Interviewer: The target is a nitrile hydratase beta subunit domain-containing protein from Delftia. What surface does the binder cover?

Designer: Mostly loops, with some helix and strand, presenting aromatic, aliphatic and charged side chains. Every structure and change in binding here is computed, not measured.

Interviewer: The target sequence is: MPAMPIDPTHPKHTVHQRVVAGFAGHWKAHGDKYPQRFRLPPEELYHLDHVMHKGEHPGTMWGVPLDADPNTRGEMIAIDGTVVSIAPADPAPAA

The starting antibody Fv is: VH: EVQLLESGGGVVQPGGSLRLSCAASGFSFYYSMMNWVRQAPGRGLEWVSAIFGVVDKEYYADSVKGRFTISRDNSKNTLYLQMNSLRAEDTAVYYCAKHTYEYSDGKRIIKLDYWGQGTLVTVSS VL: DIVMTQSPLSLPVTPGEPASISCRSSQSLVDDDGQNKLDWYLQKPGQSPQLLIYLASNRLSGVPDRFSGSGSGTDFTLKISRVEAEDVGVYYCMQSLTTKLTFGQGTRLEIK

The predicted pose of the binder on its target:
Amino acid sequence: MPAMPIDPTHPKHTVHQRVVAGFAGHWKAHGDKYPQRFRLPPEELYHLDHVMHKGEHPGTMWGVPLDADPNTRGEMIAIDGTVVSIAPADPAPAA
Amino acid sequence: EVQLLESGGGVVQPGGSLRLSCAASGFSFYYSMMNWVRQAPGRGLEWVSAIFGVVDKEYYADSVKGRFTISRDNSKNTLYLQMNSLRAEDTAVYYCAKHTYEYSDGKRIIKLDYWGQGTLVTVSS
Amino acid sequence: DIVMTQSPLSLPVTPGEPASISCRSSQSLVDDDGQNKLDWYLQKPGQSPQLLIYLASNRLSGVPDRFSGSGSGTDFTLKISRVEAEDVGVYYCMQSLTTKLTFGQGTRLEIK
């Protein structure tokens, strides 16, 4: 059976949706507090900054810095320093 | 330039309902936390409600919880406040206000720095 | 809710003289980032509130340097080094530590 295709415009797969979900999870876990920062693959950061935000908030979202990191699939640094993955879901079904 | 313009105020009987609107322009409405703040005649400022529309998270002062509903229409860049079961103590000028977000010198900065001119709600028998 | 208490509530001032307004919170306003989440507003007669000072001590761009904010934790002060006629209005402190914002009662500054 073919693996489900990854659609970057699907709401749960877009970098925007993953970052928003990171904020939402952090607010729930930390009493509406904001995380320290996000680290994103450079191509995803470029897309978020220039396509989704259209340059309005370069390198930040709601005052939280977004850093380019070529060695991550996406992560959020929580207010307490804990690293939380926001990597996209793997496309293949579990074996 | 940021602009906020409230409308929909008027005179209403106790127990009645009224819907306020705030027309917004000059900023990314979708990403902004929007607030309603009121001021009874001759009195101080009282925060009423806020909405963070990206995640549909709504906040209310205890004095209005269950009676007022905040909402937004992103296609019209308009913030709303539905006020039900109005009481005399709800008489006030109602302002809409927005936060500005910055990151500078390692500091996250949130300011409530843009306010509309307000709309008057009078609840009187 | 965090209760904000201002003093004095009425402040008549001779032009050219200093003014000082106190604001106290029912709990510490120091956030996890070490910043004091306390802002100061001025509402001039017939106008909407305008932000003067954010994070206890930072003047908003365009606010004259005769305005200064200080304090930390639960005790905060707004000072005007030399009051001018245009400074008349009601001054409010506001805590922004929580999403449920709360204001002080206001301090009415008047020229005597």

Numbering runs sequentially along each chain. H: and L: mark the binder's heavy and light chains, and unprefixed residues are the target's.

The first trial is H:p.Ser28Lys, in CDR-H1, where serine hydrogen-bonds to Glu56 through backbone and side chain. How does predicted binding compare with the incumbent, our best design so far?

Designer: It is comparable, so serine stays. Lysine rests against Glu56 without those bonds or a salt bridge, suggesting that they contribute little or that the opposite charges compensate.

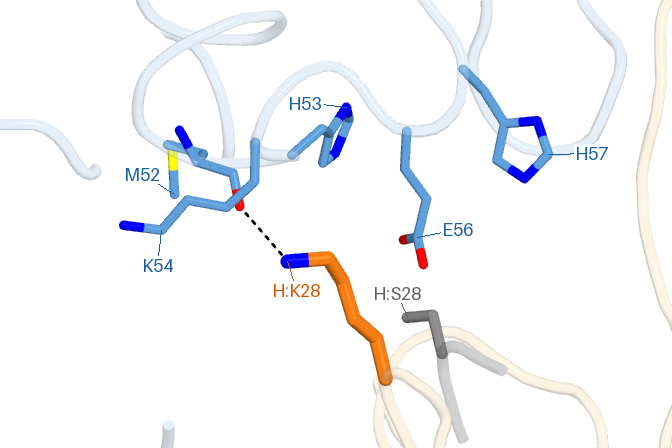
H:p.Ser28Lys near Glu56 and His57, with the old side chain gray, the new one orange and target residues blue. The close-ups each come from a single predicted structure, whose polar contacts are dashed; some don't hold up in repeat predictions, and the text doesn't count them.

Interviewer: In CDR-H3, H:Arg108 lies against Tyr34 and Gly63 and hydrogen-bonds to the Trp62 backbone. H:p.Arg108Tyr: gain, loss or wash?

Designer: A large predicted loss, and arginine stays. The variant has no reliable modelled pose, but a rigid ring plausibly cannot reproduce arginine's flexible reach and hydrogen bonding.

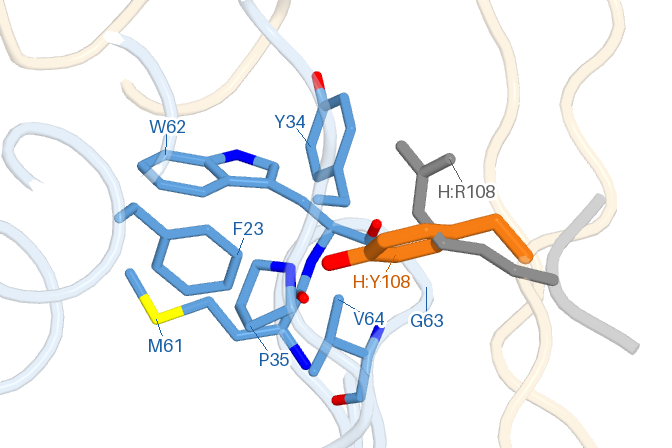
H:p.Arg108Tyr overlaid on the earlier pose, near Tyr34, Trp62 and Gly63.

Interviewer: H:Glu58, in CDR-H2, makes no lasting target contact. Is complex formation favoured or disfavoured by H:p.Glu58Ile?

Designer: Favoured, in the prediction, and this becomes the incumbent. Isoleucine also stays clear of the target, so contacts don't explain it. Its preference for an extended backbone might steady the loop's base.

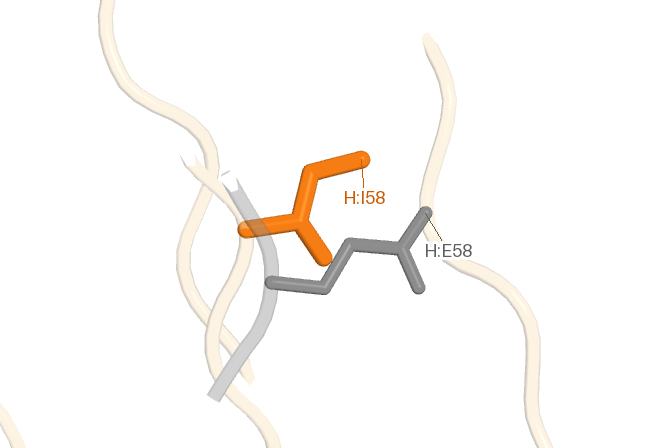
H:p.Glu58Ile, with no target residue close enough to draw.

Interviewer: H:Arg108 still lies against Tyr34 and Gly63. If I order H:p.Arg108Asn, should I expect better or worse binding?

Designer: Far worse predicted binding, so it is dropped. Its placement is uncertain. Asparagine can donate hydrogen bonds, but is probably too short here, and it lacks the charge.

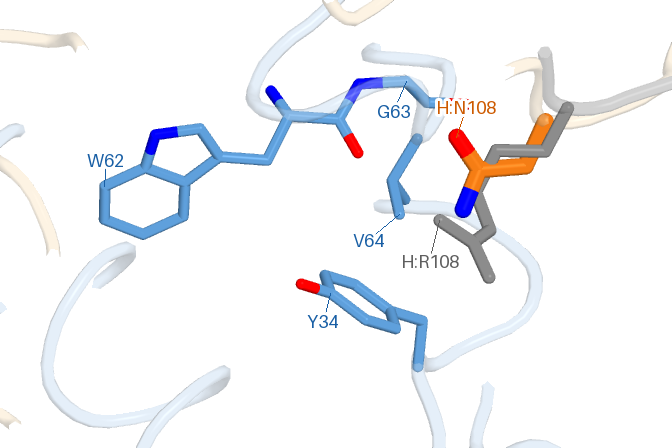
H:p.Arg108Asn overlaid on the earlier pose, near Tyr34, Trp62 and Gly63.

Interviewer: Now H:p.Tyr31Gln with H:p.Thr100Ile. The CDR-H1 tyrosine touches His16, His53 and Met61, hydrogen-bonds to His16, and bonds to Trp62 through its own backbone. The CDR-H3 threonine has no persistent contact. Tighter, looser or the same?

Designer: Looser, as modelled, and neither is kept. Glutamine retains the hydrogen bonds and His53 contact but loses the packing against His16 and Met61, while isoleucine makes no stable contact. L:Leu97 gains Lys33, but H:Val55 leaves Trp27, and the salt bridges from H:Lys57 to Asp32 and L:Asp31 to Lys33 disappear. Losing the ring may matter, though neither substitution is isolated.

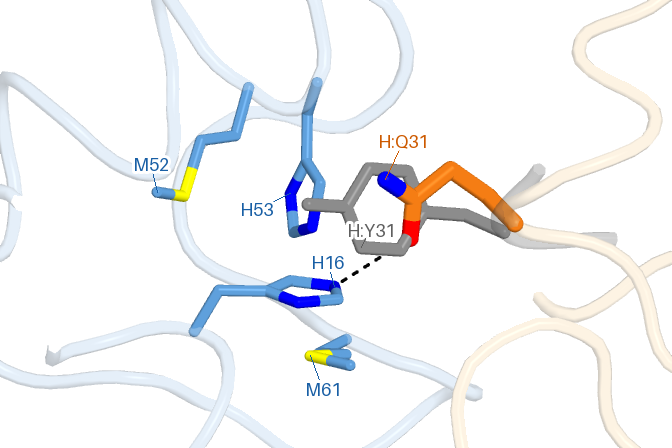
H:p.Tyr31Gln among His16, Met52, His53 and Met61.

Interviewer: What is the impact of H:p.Arg108Ile on binding strength, replacing the arginine against Tyr34 and Gly63?

Designer: Predicted strength falls sharply, and the incumbent stands. No dependable pose emerges. A short, branched hydrocarbon probably lacks both the reach and the polar tip this site suits.

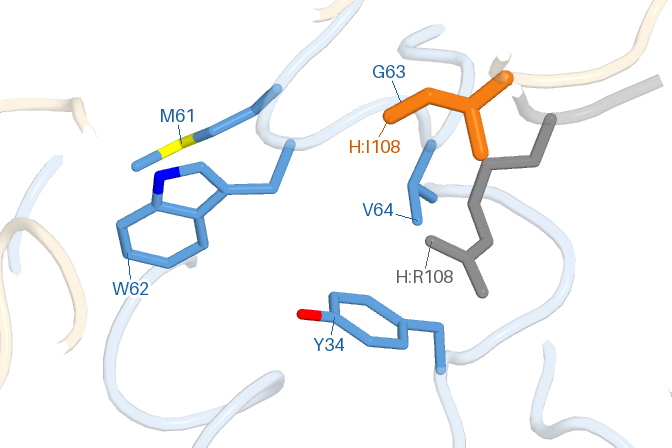
H:p.Arg108Ile overlaid on the earlier pose, near Tyr34, Trp62 and Gly63.

Interviewer: L:Thr99, in CDR-L3, just grazes Asp32. How does L:p.Thr99Ser compare with the incumbent?

Designer: It is predicted to bind comparably and isn't adopted. That faint contact goes, as does the hydrogen bond from H:Tyr31 to His16, so neither seems decisive.

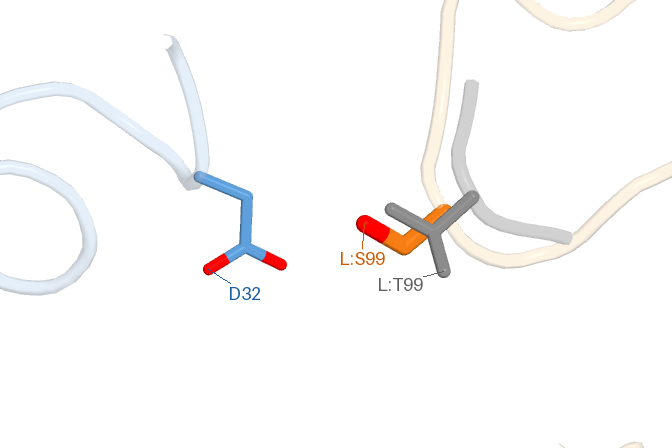
L:p.Thr99Ser beside Asp32.

Interviewer: H:Ile110, in CDR-H3, has no regular contact with the target. H:p.Ile110Val: gain, loss or wash?

Designer: A computed gain, carried forward. Valine makes no contact either, while H:Tyr31 loses His53 and H:Tyr59 loses its packing against Asp32. The contacts leave this unexplained; perhaps a smaller side chain lets the loop settle.

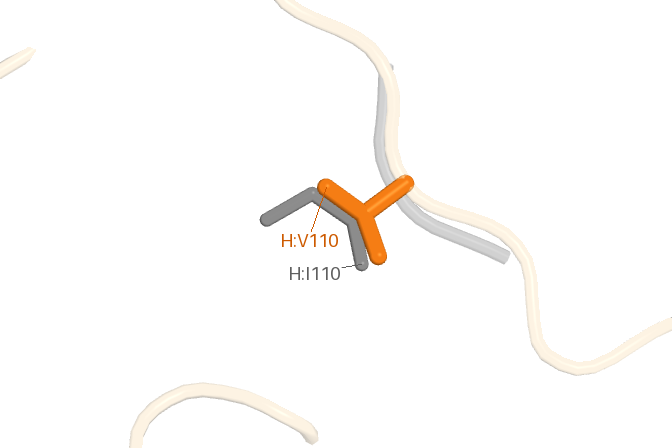
H:p.Ile110Val, with no target residue within drawing range.

Interviewer: H:Tyr30, in CDR-H1, brushes His16. Does H:p.Tyr30Glu favour or disfavour the complex?

Designer: Neither, by prediction, so tyrosine remains. Glutamate finds no consistent partner, and H:Val55 picks up Val20. This position seems peripheral enough to tolerate a charge.

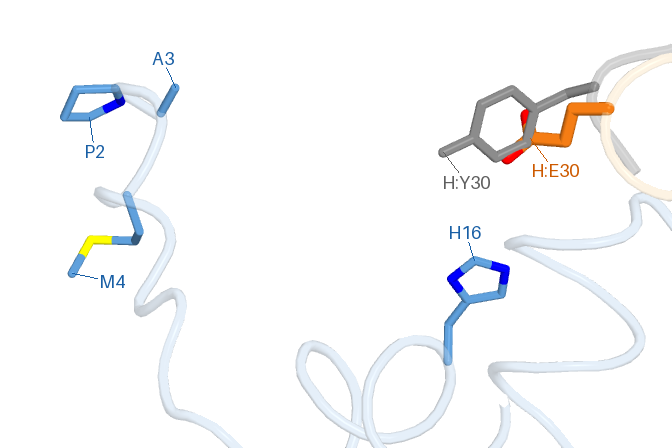
H:p.Tyr30Glu near Pro2, Ala3, Met4 and His16.

Interviewer: In this incumbent, H:Arg108 meets Tyr34 and Gly63 and bonds to the Trp62 backbone. Would an order of H:p.Arg108Phe bind better or worse?

Designer: Much worse, computationally, and it is set aside without a trustworthy pose. As with tyrosine, aromatic bulk appears no substitute for a long, positively charged hydrogen-bond donor.

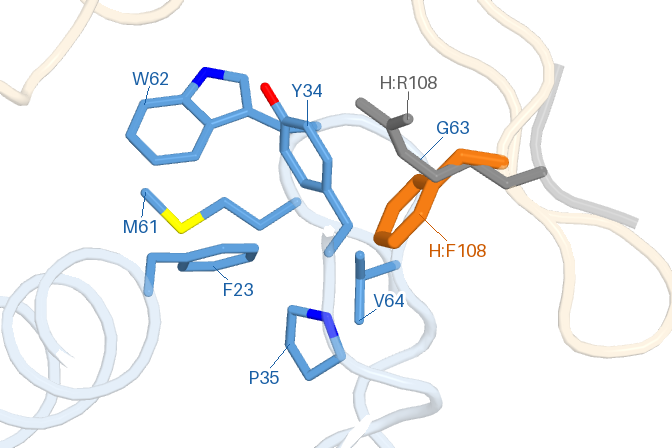
H:p.Arg108Phe overlaid on the earlier pose, near Tyr34, Trp62 and Gly63.

Interviewer: H:Phe52, in CDR-H2, sits against Trp27. Your verdict on H:p.Phe52Met?

Designer: Tighter in the model, making a new incumbent. Methionine touches the same Trp27, so the partner is unchanged. Its flexible, sulfur-containing chain may fit the indole ring more closely.

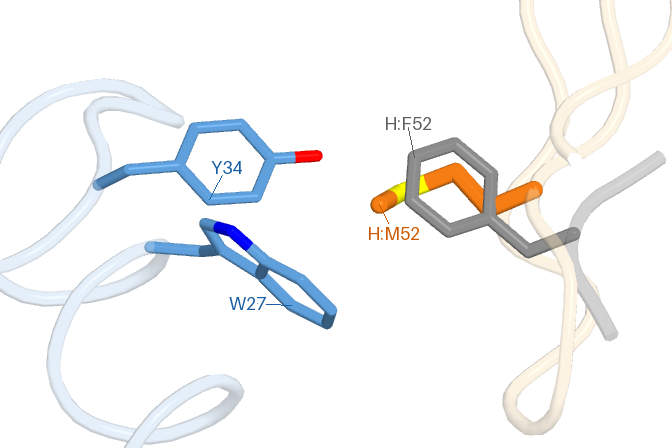
H:p.Phe52Met beside Trp27 and Tyr34.

Interviewer: H:Glu102, in CDR-H3, only skims Gly63. How does H:p.Glu102Gln affect binding strength?

Designer: Predicted strength is essentially unaffected, and glutamate stays. Glutamine skims Gly63 too, suggesting that the negative charge matters little.

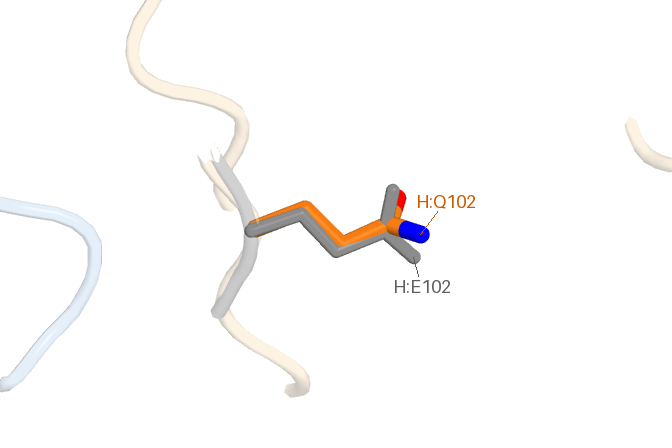
H:p.Glu102Gln, with no target residue near enough to show.

Interviewer: Next, H:p.Met34Leu with H:p.Tyr101Phe. The CDR-H1 methionine has no sustained target contact, and the CDR-H3 tyrosine leans on Trp62. How does the pair compare with the incumbent?

Designer: It is predicted to bind better, and both are kept. Phenylalanine retains Trp62, and its backbone hydrogen-bonds to His57; leucine stays off the target. H:Met52 gains Tyr34, while H:Tyr59 loses a hydrogen bond to Asp32. A less polar ring may suit Trp62, or leucine may improve internal packing, but the credit cannot be divided.

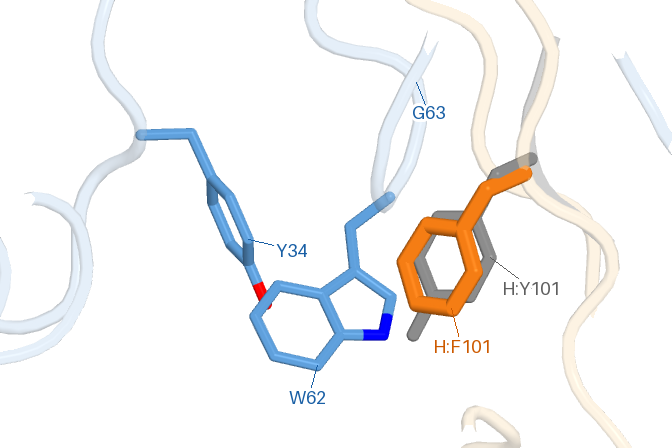
H:p.Tyr101Phe near Tyr34, Trp62 and Gly63.

Interviewer: H:Tyr103, also in CDR-H3, rests on Pro65. H:p.Tyr103Arg: gain, loss or wash?

Designer: A predicted loss, so tyrosine stays. Arginine still touches Pro65 and adds a hydrogen bond to the Gly63 backbone, but the bond from H:Phe101 to His57 disappears. Aromatic faces sit well against proline, and the new bond probably cannot repay those losses.

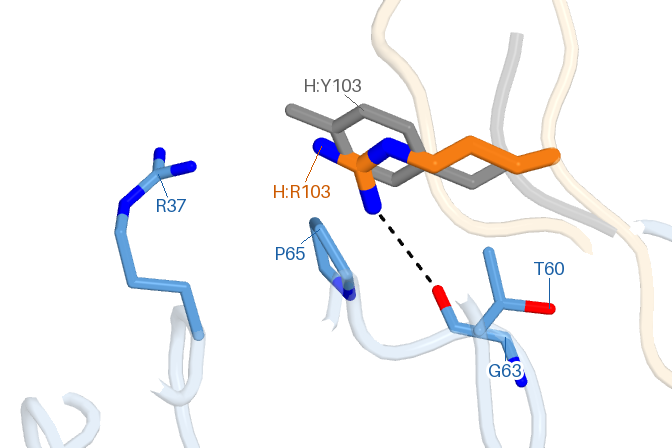
H:p.Tyr103Arg near Arg37, Thr60, Gly63 and Pro65.

Interviewer: H:p.Arg108Ile comes up again on this newer incumbent, where arginine touches Tyr34 and Gly63 and bonds to the Trp62 backbone. Favoured or disfavoured?

Designer: Strongly disfavoured in the prediction, and discarded, again with no credible placement. The intervening substitutions apparently do not relieve the dependence on arginine.

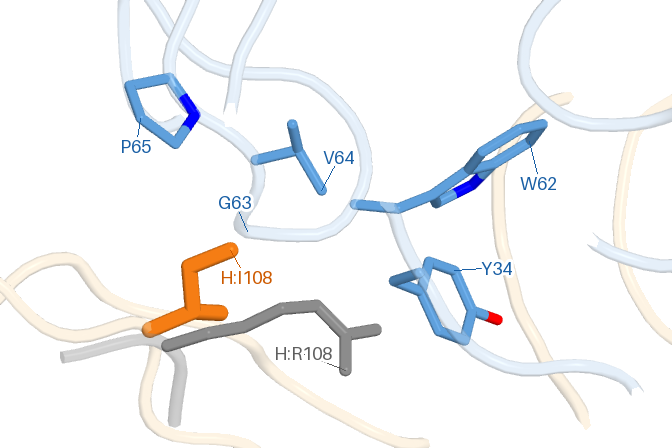
H:p.Arg108Ile overlaid on the earlier pose, near Tyr34, Trp62, Gly63 and Pro65.

Interviewer: H:Gly53, in CDR-H2, lightly touches Trp62. Is H:p.Gly53Val worth ordering?

Designer: Expected binding is about the same, so glycine stays. Valine makes no firm contact. H:Tyr31 trades the target's Met52 for His53, H:Met52 loses Tyr34, and H:Val54 loses Val20. The loop seems to accommodate the bulk without profiting.

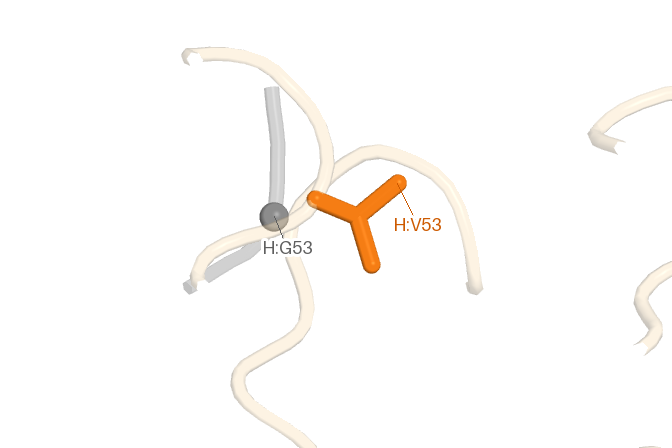
H:p.Gly53Val, with no target residue close enough to appear.

Interviewer: What about H:p.Arg108Met, replacing those same contacts with Tyr34, Gly63 and the Trp62 backbone? Tighter, looser or the same?

Designer: Far looser by prediction, with its position unresolved, so arginine stays. Methionine is long and flexible, which suggests that those qualities are insufficient without the charged guanidinium tip.

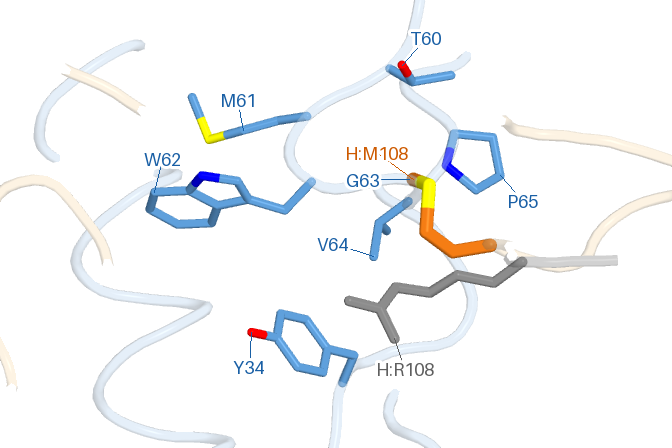
H:p.Arg108Met overlaid on the earlier pose, near Tyr34, Trp62 and Gly63.

Interviewer: Take H:p.Gly53Leu with H:p.Val55Ser, both in CDR-H2. Glycine grazes Trp62 and valine contacts Trp27. What is the impact?

Designer: Computed binding strength decreases, and neither is adopted. Leucine finds no lasting partner, while serine still touches Trp27. H:Tyr31 gains His53, but H:Phe101 and H:Glu102 both lose His57. Serine may suit the indole poorly, or leucine may strain the loop; valine being tolerated at H:53 doesn't settle which.

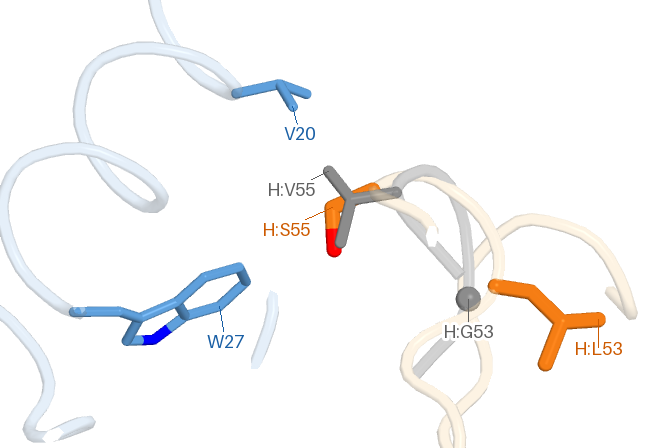
H:p.Gly53Leu and H:p.Val55Ser near Val20 and Trp27.

Interviewer: Which design is best overall?

Designer: The one carrying H:p.Met34Leu, H:p.Phe52Met, H:p.Glu58Ile, H:p.Tyr101Phe and H:p.Ile110Val. It is predicted to bind far better than the start, with a confidently modelled interface.

Its sequence is: VH: EVQLLESGGGVVQPGGSLRLSCAASGFSFYYSMLNWVRQAPGRGLEWVSAIMGVVDKIYYADSVKGRFTISRDNSKNTLYLQMNSLRAEDTAVYYCAKHTFEYSDGKRIVKLDYWGQGTLVTVSS VL: DIVMTQSPLSLPVTPGEPASISCRSSQSLVDDDGQNKLDWYLQKPGQSPQLLIYLASNRLSGVPDRFSGSGSGTDFTLKISRVEAEDVGVYYCMQSLTTKLTFGQGTRLEIK

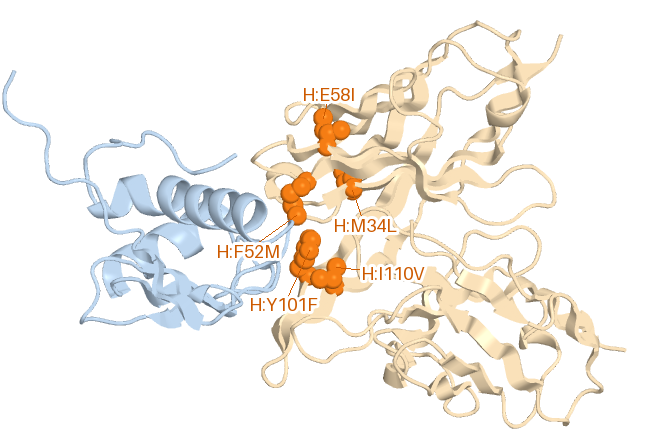
The whole final complex, with the target pale blue, the binder pale orange and side chains that differ from the start as orange spheres.

Interviewer: So what does this target want from a binder?

Designer: Above all, the predictions favour arginine at H:108, against Tyr34 and Gly63 and bonded to the Trp62 backbone. They also favour nonpolar cover for the tryptophans: H:Met52 touches both Trp27 and Trp62, H:Val55 meets Trp27, and H:Val54 and H:Phe101 meet Trp62. Aromatic rings appear to suit H:103, against Pro65, and H:31, against His16, though the latter evidence comes from a paired substitution. H:Lys57 and L:Asp31 supply opposite charges to Asp32 and Lys33, but neither is varied in these trials.

Away from the target, the predictions prefer H:Ile58 and H:Val110, for reasons the contacts don't reveal. The substitutions tried at H:28, H:30, H:102 and L:99 change little. They argue against replacing H:Arg108, trading the H:Tyr103 ring for a charge, or combining extra bulk at H:53 with a small polar residue at H:55.